Fitting a minibinder to an ABC transporter substrate-binding protein

How do you cover a broad, greasy surface without stranding the polar groups scattered across it? That is the problem posed by this site on an ABC transporter substrate-binding protein from Comamonadaceae. Aromatic and aliphatic side chains lie among amides, hydroxyls and exposed backbone, and our 81-residue binder meets them with three helices.

The target sequence: MTAHQPSKRQWIKGAAATVGTLAVAPQLWAQGSSAAPVRIGYAIARTGPWAAGAQVSQEPNYLLWAEQVNAAGDLSVKGTKRPIELIGYDDRSETETCVRTYEKLMGSDKVDLILPPWGSGANFAIAPLANRFGYPLLAPTALSRKLIDM

The starting binder: SLEDYRQIIKLTRKSLQIIEKLLIGPDESVKKEYKDALKEMKKFDKEVAKELGEDKYIEKLEKLYKDLIENIDNYFNFYKN

Every structure here is computed, and the effect of each edit is inferred from a modelled interface rather than measured. Edits are always to the binder, and each design is compared with the baseline, the best design so far.

Design 1. Binder L16, in helix 1, nestles among target N61, Y62, W65 and L115. Is the L16->W variant a stronger binder than the baseline? Prediction: no, much weaker. Tryptophan keeps the other partners but loses target L115, and contacts shift elsewhere along the helix. The indole is probably too bulky for this recess.

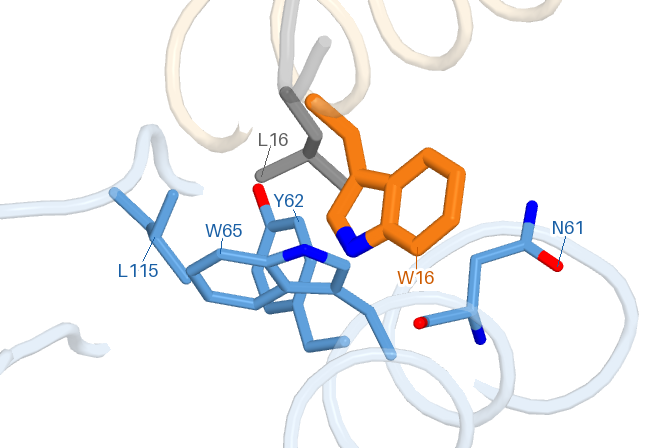
L16->W beside target N61, Y62, W65 and L115, with the old side chain gray, the new one orange and target residues blue. Only one of the repeated predictions is pictured each time, with dashes for its possible hydrogen bonds; the text counts only contacts that most of the models share.

Design 2. Further along helix 1, L23 rests against target V38, L75 and L113. Is L23->I a gain, a loss or a wash? Prediction: a gain, and it joins the baseline. Isoleucine has the same partners, so the contacts alone do not explain this. Branching nearer the backbone may suit the shape of this aliphatic patch.

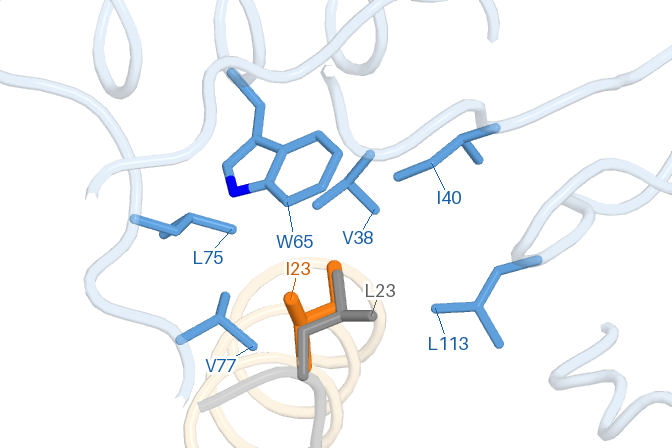
L23->I among target V38, L75 and L113.

Design 3. In helix 3, L64 touches target F124 and A127. In which direction does L64->F push binding? Prediction: upward, so we carry it forward. Phenylalanine keeps both partners and reaches target N123, A139 and A142. The broad ring likely fills space that leucine leaves open.

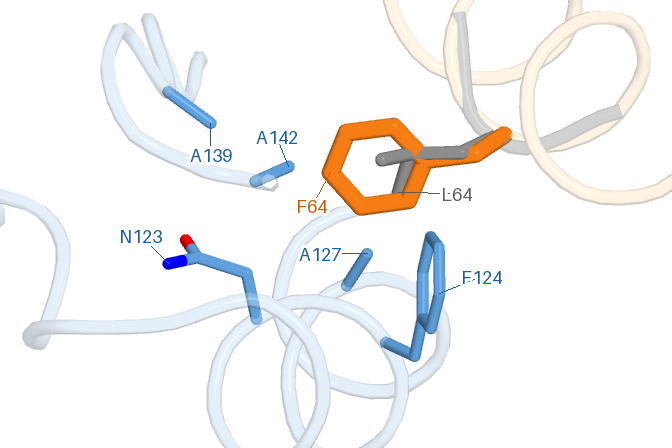
L64->F with target N123, F124, A127, A139 and A142.

Design 4. E20, in helix 1, hydrogen-bonds to target W65 and leans on target L75. Is there any binding benefit from E20->L? Prediction: none, it is a serious liability. Leucine touches target V69 and L75 but cannot accept a hydrogen bond from the indole NH. Binder R13 also loses its bond to target N61. Extra grease apparently cannot repay those polar losses.

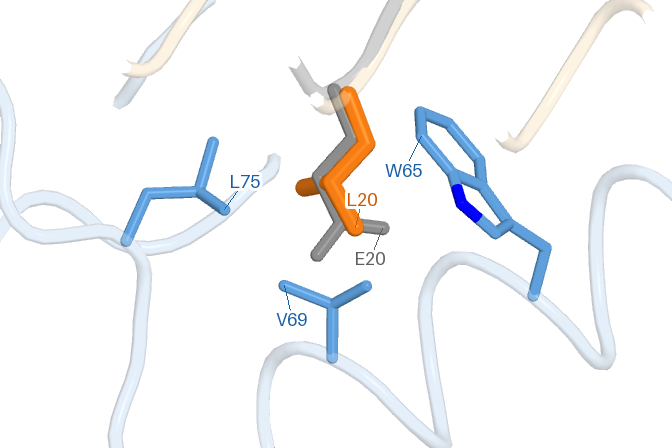
E20->L near target W65, V69 and L75.

Design 5. L11, in helix 1, lies against target P140. Does the L11->H variant hold the target as well as before? Prediction: yes, about as well, and the baseline stands. Histidine meets the same proline, suggesting that this contact tolerates a more polar partner.

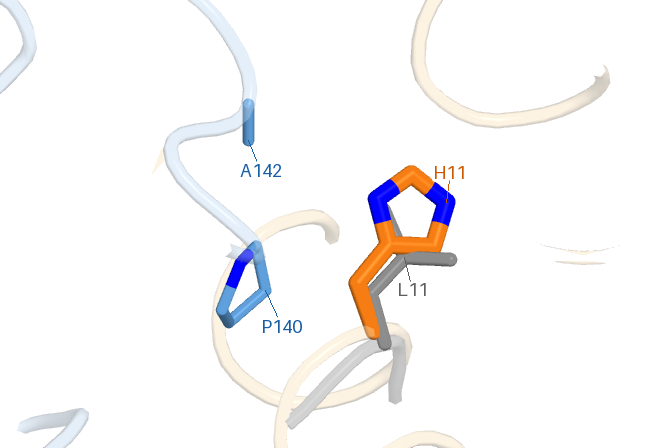
L11->H next to target P140 and A142.

Design 6. Return to L16, seated among target N61, Y62, W65 and L115. Does L16->M make a stronger binder than the baseline? Prediction: no, a weaker one. Methionine retains target L115 but loses target N61. With both a bulky ring and a flexible chain falling short, the recess seems to prefer leucine's compact, branched shape.

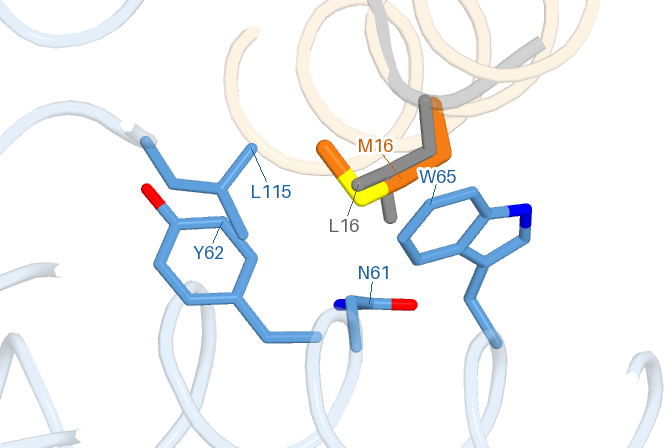
L16->M amid target N61, Y62, W65 and L115.

Design 7. Late in helix 3, Y75 contacts target L113 and P136. A quick check on Y75->P: gain, loss or wash? Prediction: a wash, so tyrosine stays. Proline makes no lasting target contact, but binder F76 now meets target Y135 and P136, which may compensate.

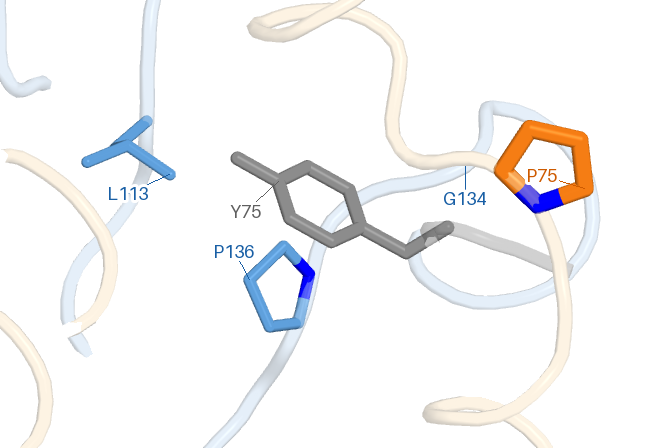
Y75->P near target L113, G134 and P136.

Design 8. N71, in helix 3, hydrogen-bonds to target N131 and to the backbone of target Y135. Which way does N71->D move binding? Prediction: nowhere, and the baseline stays put. Aspartate gives up both bonds and only grazes target N131. Perhaps those bonds do little more than repay the cost of taking an amide out of water.

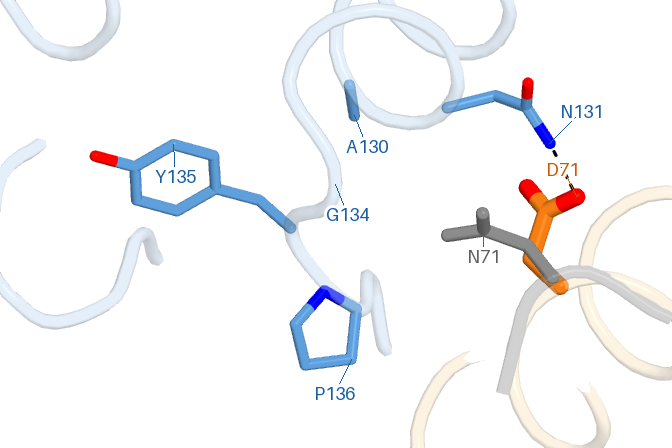
N71->D beside target N131 and Y135.

Design 9. K60, also in helix 3, lies along target F124. Does binding benefit from K60->L? Prediction: no benefit, no harm, and lysine stays. Leucine touches the same ring, and lysine's methylene groups probably already supply enough nonpolar surface.

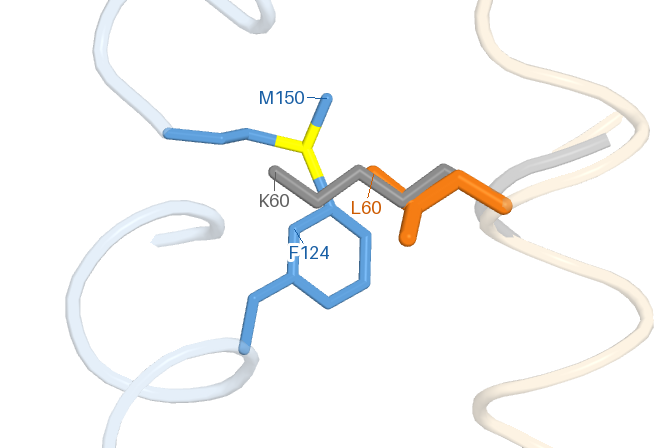
K60->L near target F124 and M150.

Design 10. V48, in helix 2, has no consistent partner on the target. Does the V48->L variant hold on as well as the baseline? Prediction: yes, just as well, so we keep valine. The longer leucine reaches target L143, but this added contact evidently counts for little.

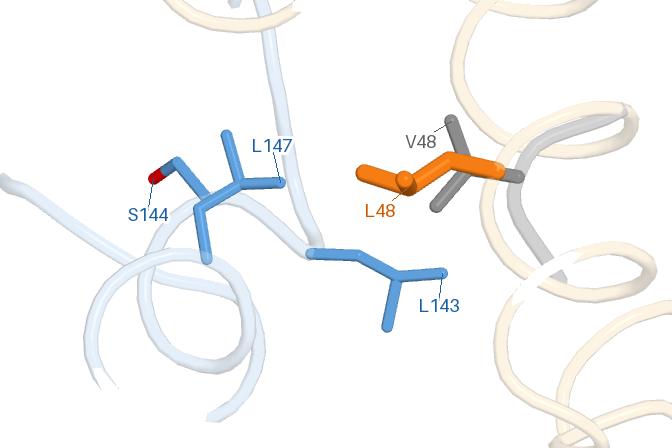
V48->L with target L143, S144 and L147.

Design 11. The baseline still has N71, bonded to target N131 and the backbone of target Y135. Is the N71->A variant a stronger binder? Prediction: yes, stronger, and it becomes the baseline. Alanine only brushes target A130, N131 and the G134 to P136 loop, while binder D67 gains a hydrogen bond to target N131 and contact with target A127. Aspartate also sheds asparagine's bonds without gaining, so the advantage plausibly lies in a small, helix-favoring residue with no polar group to bury.

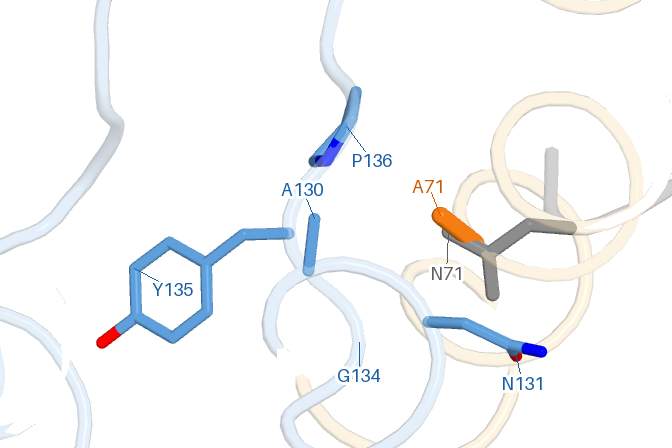
N71->A facing target A130, N131, G134, Y135 and P136.

Design 12. Consider E20 again, bonded to target W65 and resting on target L75. Is E20->S a gain, a loss or a wash? Prediction: a wash, and glutamate remains. Serine loses target L75 but keeps the hydrogen bond. Set beside the leucine result, this suggests that an oxygen for target W65 matters more than charge or length.

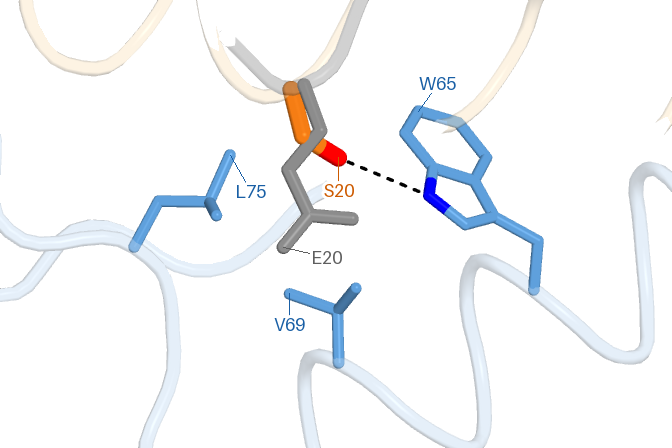
E20->S by target W65, V69 and L75.

Design 13. At the start of helix 1, D4 touches target S144. In which direction does D4->N push binding? Prediction: neither, and the baseline is unchanged. Asparagine meets target L147 instead, and the negative charge seems dispensable at this edge.

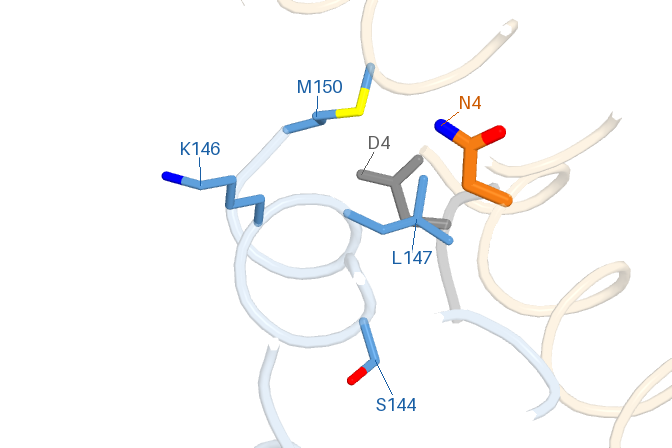
D4->N near target S144 and L147.

Design 14. T12, in helix 1, sits against target Y62, while D67, in helix 3, touches target A127 and hydrogen-bonds to target N131. Is there any benefit from T12->M together with D67->S? Prediction: none, the pair weakens binding. Methionine trades target Y62 for target Q58, N61 and P140, and serine keeps only target A127. Either the altered fit or the lost bond could be responsible, since neither edit is tried alone.

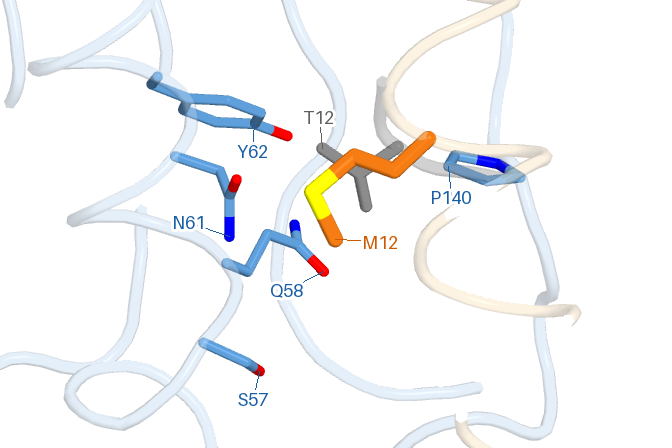
T12->M among target Q58, N61, Y62 and P140.

Design 15. D45, in helix 2, touches target A142. Does the D45->K variant hold on as well as before? Prediction: yes, about equally, and aspartate stays. Lysine keeps that contact and hydrogen-bonds to the backbone of target P140. A neutral charge reversal suggests little electrostatic preference here.

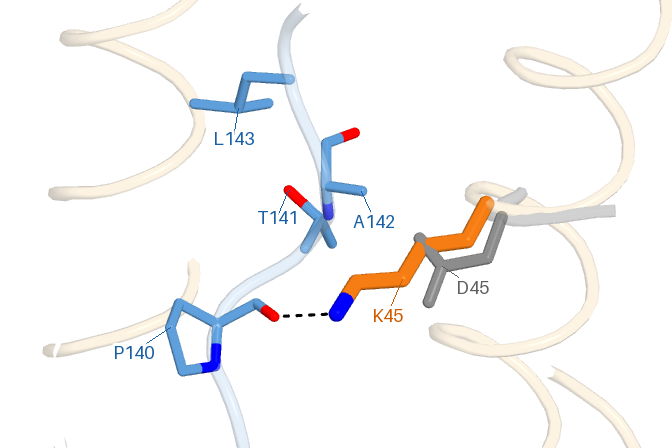
D45->K beside target P140 and A142.

Design 16. L61, in helix 3, rests on target F124. Is the L61->Y variant a stronger binder than the baseline? Prediction: no, equivalent, so leucine remains. Tyrosine adds target A142, but with F64 already nearby, another ring may have little left to contribute.

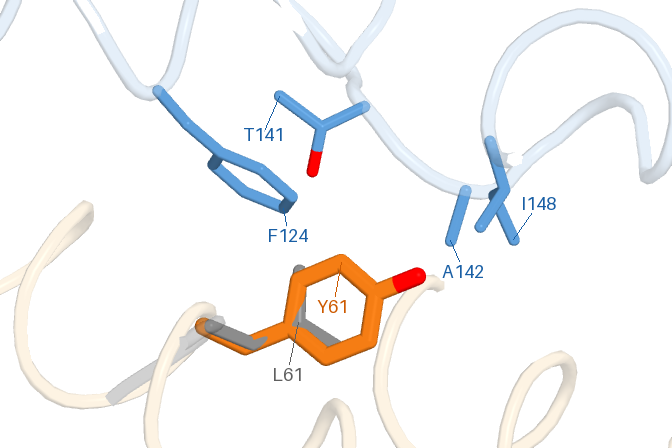
L61->Y with target F124 and A142.

Design 17. E70, in helix 3, hydrogen-bonds to target N131. Is E70->D a gain, a loss or a wash? Prediction: a wash, leaving the baseline as it is. The shorter aspartate scarcely reaches its partner. Binder D67 also serves target N131, which may make this bond expendable.

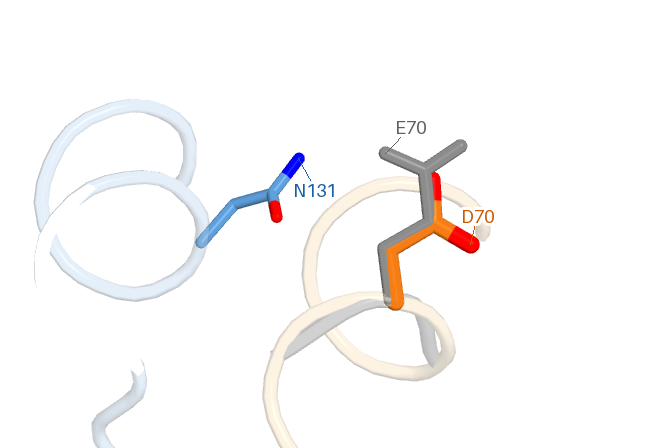
E70->D near target N131.

Design 18. I9, in helix 1, contacts target S57. Which way does I9->Q move binding? Prediction: it stays put, and so does the baseline. Glutamine lies against the same serine, which appears to accept polar and nonpolar neighbors alike. Binder R13 loses its bond to target N61 without evident cost, so that loss alone is unlikely to explain design 4.

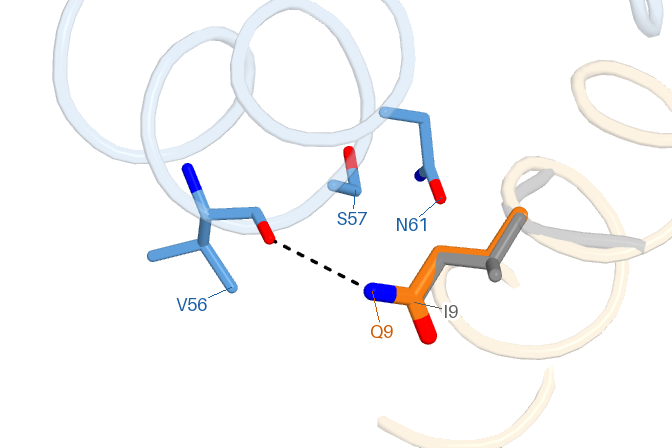
I9->Q alongside target V56, S57 and N61.

Design 19. In helix 1, I8 leans on target W118 and L147, and S15 on target L138. Does binding benefit from I8->N together with S15->G? Prediction: yes, it benefits, and both edits are kept. Asparagine hydrogen-bonds to target S57 and Q58 while touching target W118 and P140, and glycine only skims target L138. The amide may satisfy a polar pocket, or glycine may let the helix settle closer, but the pair leaves the credit undivided.

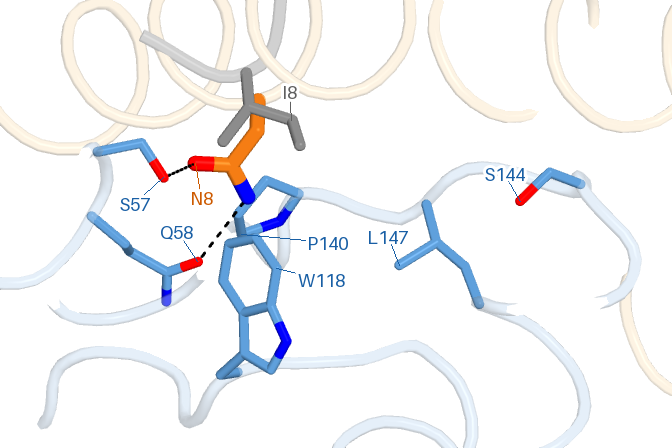
I8->N among target S57, Q58, W118 and P140.

The best design overall carries I8->N, S15->G, L23->I, L64->F and N71->A. It is predicted to bind far better than the start, with a confidently modelled interface.

Its sequence: SLEDYRQNIKLTRKGLQIIEKLIIGPDESVKKEYKDALKEMKKFDKEVAKELGEDKYIEKLEKFYKDLIEAIDNYFNFYKN

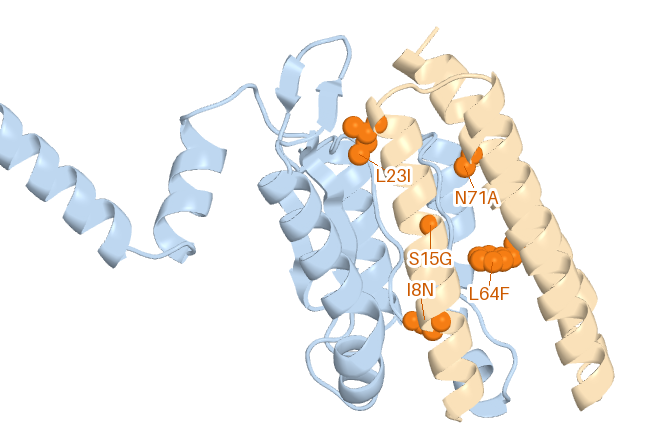
The final complex, with the target pale blue, the binder pale orange and side chains that differ from the start as orange spheres.

So what does this target want? The predictions favor nonpolar side chains matched to each hollow: leucine at binder position 16 against target Y62, W65 and L115, isoleucine at 23 against target V38, L75 and L113, and phenylalanine at 64 beside target F124 and A127. They favor a hydrogen-bonding oxygen at binder position 20 for target W65, and alanine at 71 near the target G134 to P136 loop. Asparagine at 8, bonded to target S57 and Q58, is favored in company with glycine at 15.

Binder positions 4, 9, 11, 45, 48, 60, 61, 70 and 75 each tolerate the one substitution tried, and adding a contact there brings no predicted gain. The predictions argue against tryptophan or methionine at 16, against combining methionine at 12 with serine at 67, and against a purely greasy side chain at 20 that leaves target W65 without its polar partner.